User: The target is small nuclear ribonucleoprotein F: MWLFPFLNGLTGKPVMVKLKWGMEYKGYLVSVDGYMNMQLANTEEYVDGALAGHLGEVLIRCNNVLYIRGVEEEEEDGEMRE

The starting antibody Fv, numbered sequentially along each chain, is: VH: QVQLKQSDAELVKPGASVKISCKASGYDFTDFFLHWVKQKPEQGLDWIGYIIPMNGVTKYNEKFKDKVTLTADKSSSTASMHLNSLTSEDSAVYFCKRTYAGEQYWGQGTTLTVSS VL: DILMTQSHKFMSTSVGDRVSITCKASQDVSLGLAWYQQKPGRSPKVLIYSASRRYTGVPDRFTGSGSGTDFTLTISNVQSEDLTDYFCQQDYGLTRTFGVGTKLELK

Folding the sequences together gives this model.
Amino acid sequence: MWLFPFLNGLTGKPVMVKLKWGMEYKGYLVSVDGYMNMQLANTEEYVDGALAGHLGEVLIRCNNVLYIRGVEEEEEDGEMRE
Amino acid sequence: QVQLKQSDAELVKPGASVKISCKASGYDFTDFFLHWVKQKPEQGLDWIGYIIPMNGVTKYNEKFKDKVTLTADKSSSTASMHLNSLTSEDSAVYFCKRTYAGEQYWGQGTTLTVSS
Amino acid sequence: DILMTQSHKFMSTSVGDRVSITCKASQDVSLGLAWYQQKPGRSPKVLIYSASRRYTGVPDRFTGSGSGTDFTLTISNVQSEDLTDYFCQQDYGLTRTFGVGTKLELK
Repeated sequence: MWLFPFLNGLTGKPVMVKLKWGMEYKGYLVSVDGYMNMQLANTEEYVDGALAGHLGEVLIRCNNVLYIRGVEEEEEDGEMRE
Repeated sequence: QVQLKQSDAELVKPGASVKISCKASGYDFTDFFLHWVKQKPEQGLDWIGYIIPMNGVTKYNEKFKDKVTLTADKSSSTASMHLNSLTSEDSAVYFCKRTYAGEQYWGQGTTLTVSS
Repeated sequence: DILMTQSHKFMSTSVGDRVSITCKASQDVSLGLAWYQQKPGRSPKVLIYSASRRYTGVPDRFTGSGSGTDFTLTISNVQSEDLTDYFCQQDYGLTRTFGVGTKLELK
């Protein structure tokens, strides 16, 4: 239940999403649906901490997410609990 | 198969308004952004903006902010672009396009002619 | 706005040649650069995204390179169907901007 308020607070802000397979996406969180699937804009793909690509608009399925955090001036360690 | 079908060409008078539609098929309309692009033969391509059909959020190029309104109707899987106060500078071909992680599908284009 | 400059509006080549079309951004756009092909009366088609990633179904003779501000589309072994218009576009910024295009013509 507390997970929705956290994601709503990140909407419109830059985020880093780590996938369960290790890949990371940095982009703007512009949409969260009722199943916590996320749409990102201006998305960059990182592999092993290094920029690997520019993907633009993506949809990220909740079940693939290991964690999500904001990437404002100060990084916040926001862990998602199921 | 993904398809974006745009409305037919329009011939309109200066000062009028027009609505150009883009009907999507072959995919879940709410999962993808939809962009609009203007093309004049002499000036190339201008990005107008996008709409996110899931929640109706839009982003506009400042150049078009007072000219264009973007909408999306989930029930009909149709995005629309409304252009107001038309002048001859609005005569162009207008495209909708779907963008996702580098993938792009383009509509066939809608020619708008503004003539007195 | 980020200006995208294609320095050559026209380029002449022959079938079988190698040609390079350049695009320069007015500021750093990282890997946020795409290349499009457009034939007369048709919608643009994406060839390259993320500066160097070939879109599905695009022939291997099309290669994108560069990052930051300087980008190149290279066409090896030019075919007759390649003699058309090419545009670059940045999608790194909050807006998107296009180059004015380069028309590839038969020498």

Where do they meet?

Reply: Every structure and effect here is computed, with no binding measurements behind it. The site is mostly strands. The heavy-chain loops cover target V30, Q39 and L59, the light-chain loops meet target N42, E45 and L51 through H54, and both chains reach target E57.

User: What does heavy-chain D31L with light-chain S50D do?

Reply: Predicted affinity falls sharply, and no reliable pose emerges. Heavy-chain D31 starts against target L59, its backbone hydrogen-bonded to target Q39, while light-chain S50 rests on target H54 and bonds to its backbone. Removing one charge or adding the other could be responsible.

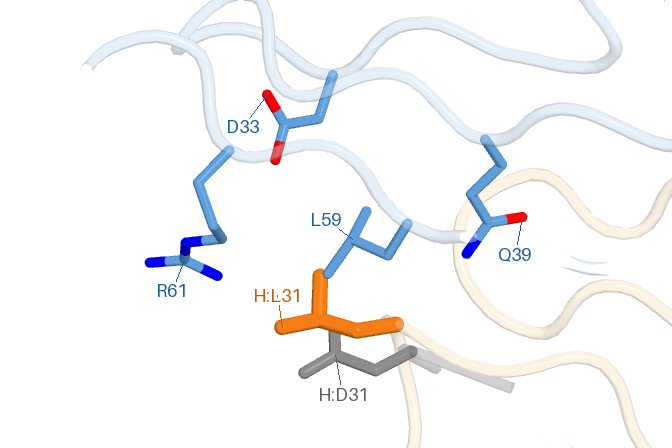
Heavy-chain D31L is shown near target Q39, L59 and R61, with the old side chain gray, the new one orange and the target's residues blue. In every panel, a dashed line is a polar contact in that particular model; the text follows the consensus of the predictions, so the two can differ.

User: And heavy-chain Y50K/A101V?

Reply: This is a large predicted loss, again without a trustworthy pose. Heavy-chain Y50 only grazes target A41, but heavy-chain A101 pairs backbone to backbone with target L55 and E57. Branched valine may crowd that pairing, though the lysine could also be at fault.

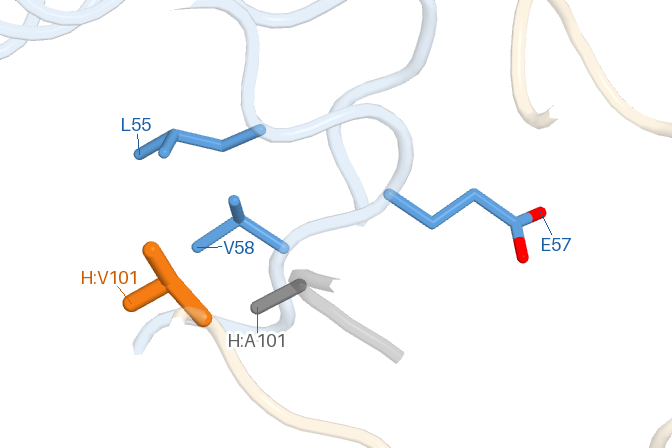
Heavy-chain A101V is shown with target L55, E57 and V58.

User: What about heavy-chain L34I with light-chain Y55H/L94F?

Reply: The predicted effect is positive, and this mutant becomes the incumbent. Light-chain L94 merely brushes target N42, whereas phenylalanine lies against target Y28 and N42, plausibly filling spare room. The other two positions make no lasting target contact, yet may contribute. Heavy-chain A101 loses its bond to target L55.

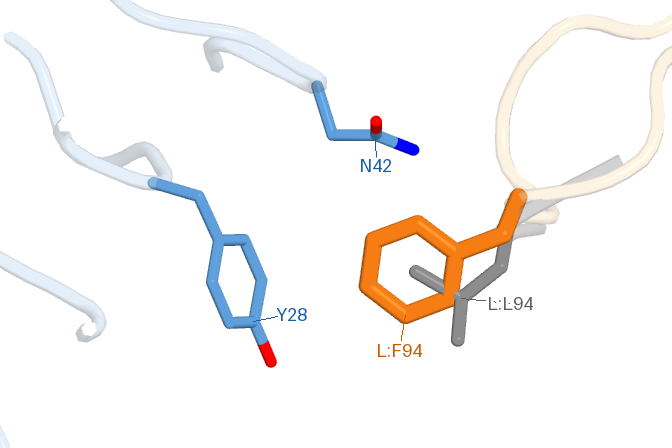
Light-chain L94F is shown with target Y28 and N42.

User: How does heavy-chain H35K/I52L/Y100R fare?

Reply: It is predicted to diminish binding greatly. K35 turns a hydrogen bond with target E57 into a salt bridge, but the pose shifts, and L52 meets target Q39 instead of V30. Arginine keeps neither Y100's packing on target V58 and L59 nor its bond to the L59 backbone.

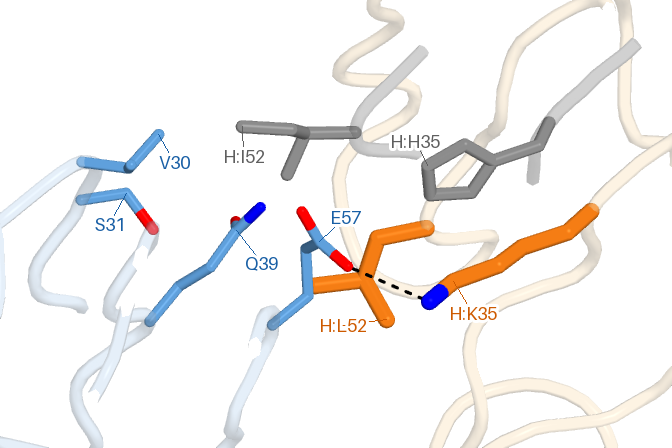
Heavy-chain I52L and H35K are shown with target V30, S31, Q39 and E57.

User: And heavy-chain M54G/Y100N?

Reply: Predicted affinity rises, making this the incumbent. Glycine gives up methionine's contact with target D33. Asparagine sheds tyrosine's packing but keeps the hydrogen bond to the target L59 backbone, and heavy-chain F32 now leans on L59. That bond may matter more than bulk, though neither replacement is tested alone.

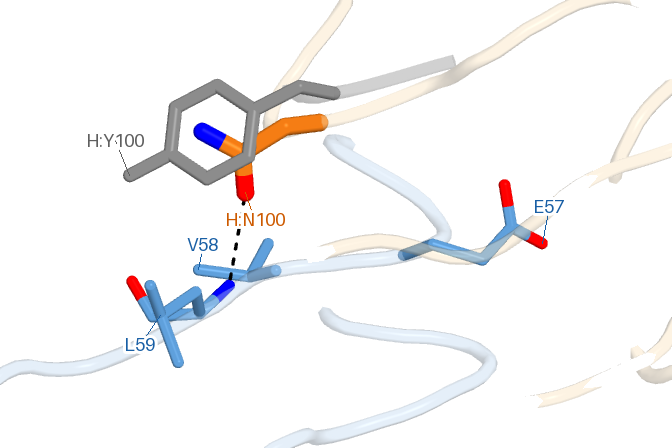
Heavy-chain Y100N is shown with target E57, V58 and L59.

User: What happens with heavy-chain H35K/N100V?

Reply: The predicted effect is strongly negative. Lysine again pairs with target E57, but heavy-chain T99 loses its bond there. Valine touches target V58, and its side chain cannot hydrogen-bond to target L59, which also loses heavy-chain F32. The salt bridge seems poor compensation for these contacts.

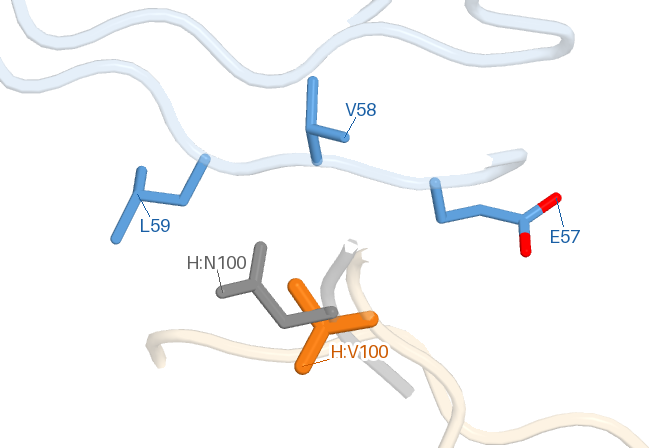
Heavy-chain N100V is shown with target E57, V58 and L59.

User: How about heavy-chain I52L/T99S/N100Y?

Reply: That gives a predicted loss. L52 adds target Q39 to its V30 contact, and serine retains threonine's bond to target E57. Tyrosine again covers target V58 and L59, but the bond to the L59 backbone and heavy-chain F32's packing disappear, which may explain the decline.

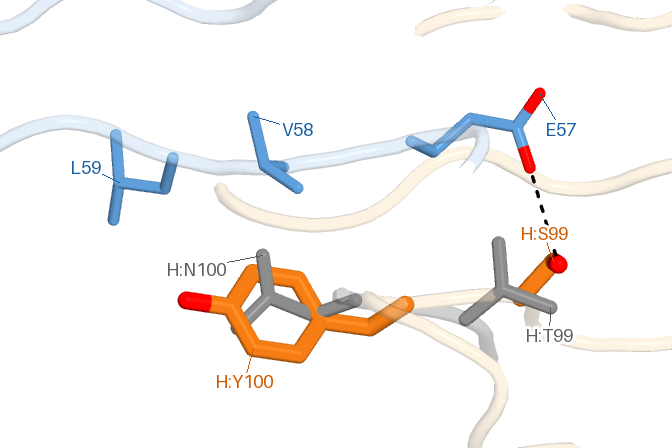
Heavy-chain N100Y and T99S are shown with target E57, V58 and L59.

User: What of light-chain D91N/Y92Q/F94L?

Reply: Predicted binding is essentially unchanged, so the incumbent stays. N91 keeps its backbone bond to target H54 and adds another, while Q92 bonds to target N42 and H54, which tyrosine only skims. Leucine gives up phenylalanine's packing on target Y28 and A41, so gains and losses may cancel.

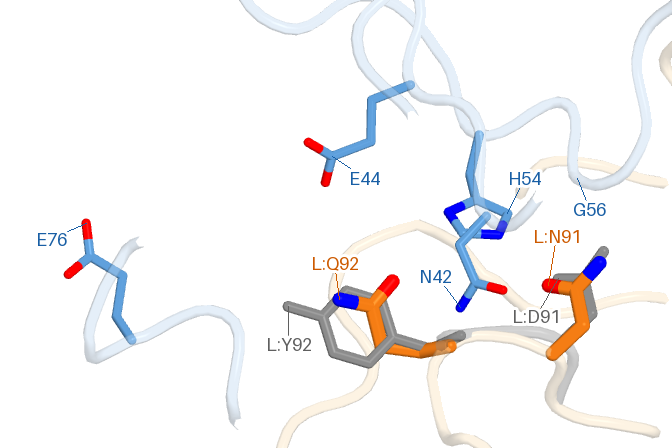
Light-chain D91N and Y92Q are shown with target N42, E44, H54 and G56.

User: And light-chain S30Y/S50M?

Reply: Predicted affinity drops steeply, and the pose becomes uncertain. S30 hardly reaches target E44 and L51, whereas S50 sits directly on target H54. Methionine is longer and lacks serine's hydroxyl, so it may fit poorly there, although the tyrosine could also interfere.

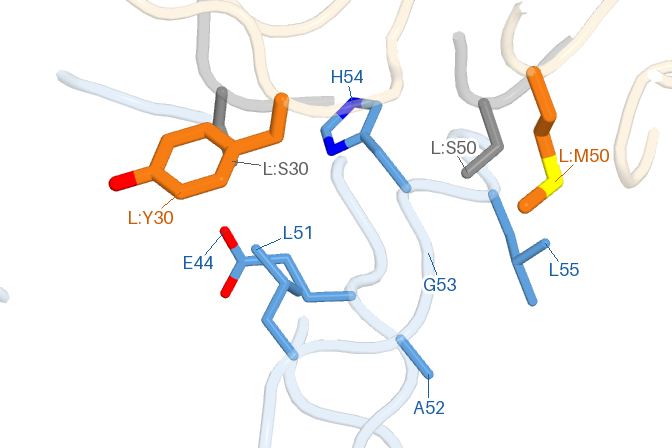
Light-chain S50M and S30Y are shown with target E44, L51 and A52 through L55.

User: What does light-chain G32H/Y92H do?

Reply: A large predicted loss follows. Glycine scarcely touches target H54, while H32 presses on it and bonds to both it and target E44. H92 only grazes target N42. However, light-chain L31 loses target G53, and light-chain D91 loses its bond to target H54, suggesting that the added bulk displaces neighbors.

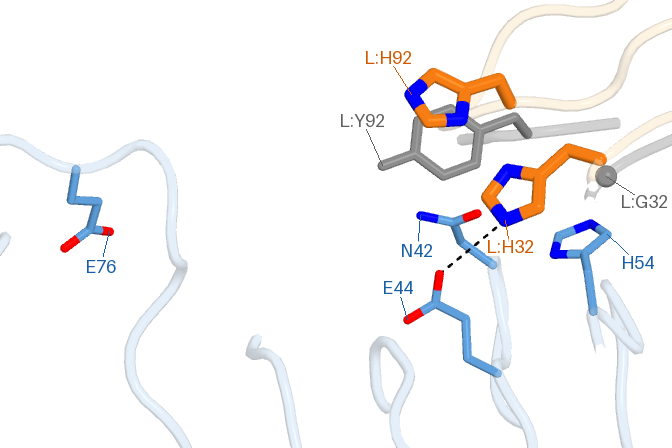
Light-chain G32H and Y92H are shown with target N42, E44 and H54.

User: And heavy-chain F32V with light-chain Q27N/Y92R?

Reply: This mutant is predicted to diminish binding. Light-chain R92 gains a salt bridge to target E44, and light-chain position 27 stays off the target. Valine fails to reproduce heavy-chain F32's packing on target L59, and heavy-chain D31 loses its bond to target Q39. Those losses may outweigh the new charge pair.

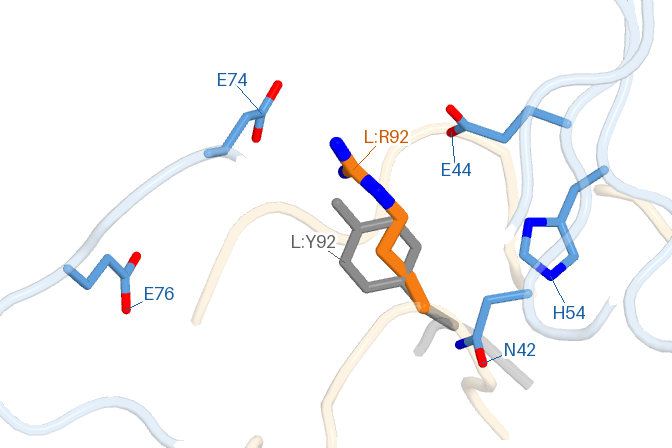
Light-chain Y92R is shown with target N42, E44, H54, E74 and E76.

User: How does heavy-chain N55D with light-chain G32R fare?

Reply: The predicted effect is heavily negative, with no dependable pose. Heavy-chain N55 bonds to target S31 and the V30 backbone, and aspartate lacks its amide donor. Arginine puts a long side chain where glycine just clears target H54. Either could disrupt the fit.

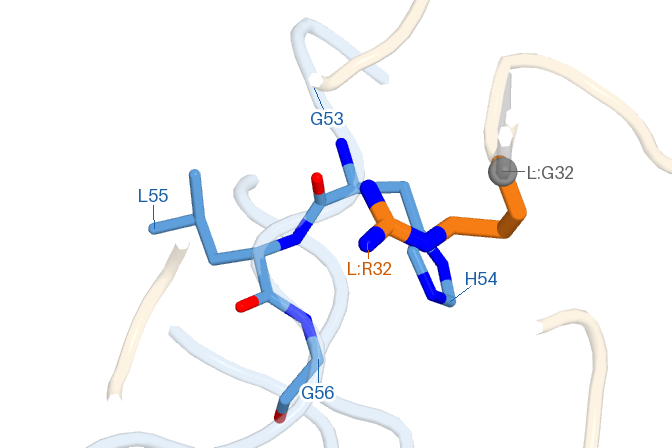
Light-chain G32R, laid onto the incumbent's pose, is shown with target G53, H54, L55 and G56.

User: What about light-chain H55Q/D91S/F94L?

Reply: Predicted affinity holds about level, and the incumbent remains. Light-chain position 55 still makes no lasting contact. Serine loses D91's backbone bond to target H54, leucine loses the packing on target Y28 and A41, and light-chain S50 stops packing on target H54. The contacts don't explain why this costs so little.

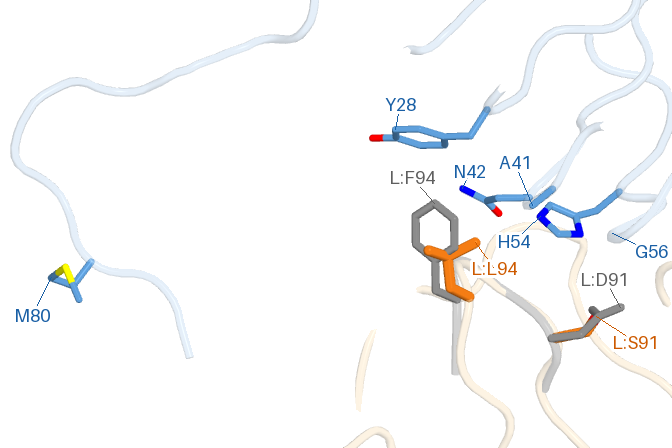
Light-chain F94L and D91S are shown with target Y28, A41, N42 and H54.

User: And heavy-chain I52L/Q104E?

Reply: It is predicted to boost binding and becomes the incumbent. Leucine spans target V30 and Q39, where isoleucine meets only V30. Heavy-chain V57 joins in on target V30, although heavy-chain D31 loses its bond to target Q39. Position 104 has no steady target contact either way. Better packing may help, but I52L also appears in two losing mutants, so its own effect is unsettled.

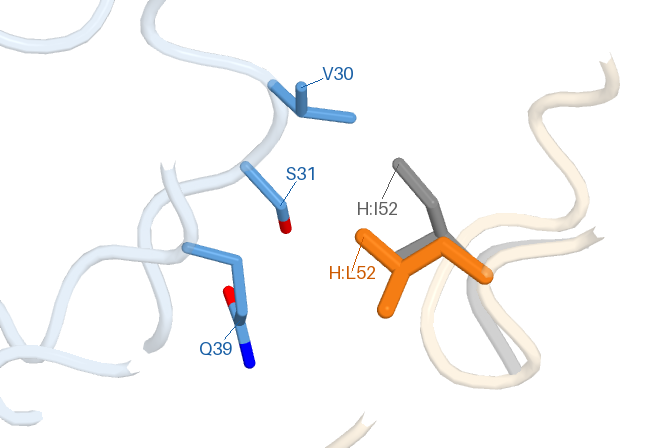
Heavy-chain I52L is shown with target V30, S31 and Q39.

User: What does heavy-chain F32W with light-chain S50Y do?

Reply: Predicted binding falls a long way, and no convincing pose remains. Both replacements enlarge residues already touching the target, heavy-chain F32 at target L59 and light-chain S50 at target H54, so crowding is plausible at either spot.

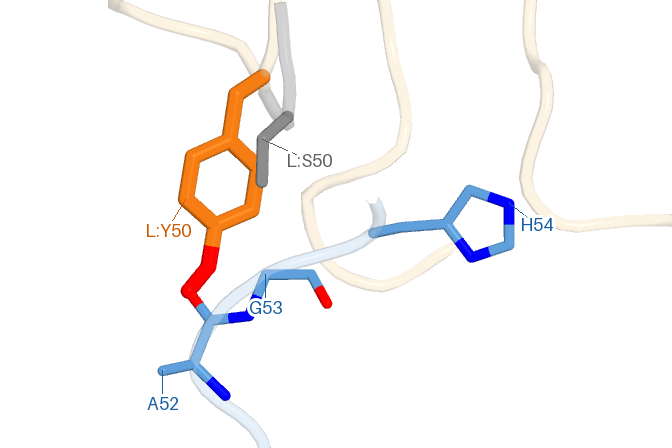
Light-chain S50Y is shown with target A52, G53 and H54.

User: Which design is best overall?

Reply: The incumbent, carrying heavy-chain L34I/I52L/M54G/Y100N/Q104E and light-chain Y55H/L94F, shows a large predicted gain over the start and a confidently modelled interface.

Its sequence is: VH: QVQLKQSDAELVKPGASVKISCKASGYDFTDFFIHWVKQKPEQGLDWIGYILPGNGVTKYNEKFKDKVTLTADKSSSTASMHLNSLTSEDSAVYFCKRTNAGEEYWGQGTTLTVSS VL: DILMTQSHKFMSTSVGDRVSITCKASQDVSLGLAWYQQKPGRSPKVLIYSASRRHTGVPDRFTGSGSGTDFTLTISNVQSEDLTDYFCQQDYGFTRTFGVGTKLELK

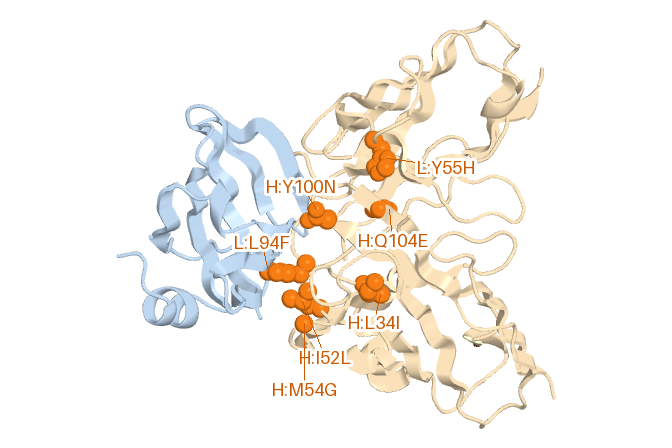
The whole final complex is shown with the target pale blue, the binder pale orange and the side chains that differ from the start as orange spheres.

User: What does this target want from a binder?

Reply: The predictions favor nonpolar cover for target V30 and L59, supplied by heavy-chain F32, F33, L52 and V57. Alongside it, they favor hydrogen bonds to the target's backbone from heavy-chain N55, N100 and A101 and light-chain S50.

Target E57 is held by heavy-chain H35 and T99 and light-chain R96. Light-chain R53 pairs with target E45, and heavy-chain D31 with target R61. Light-chain F94 covers target Y28, A41 and N42, though leucine is tolerated there in combination with other changes.

Near target H54, the predictions favor keeping light-chain G32 and S50 small. They disfavor mutants with lysine at heavy-chain 35, and those that trade established packing or backbone bonds for a new salt bridge. Since every replacement comes with others, these preferences remain inferences.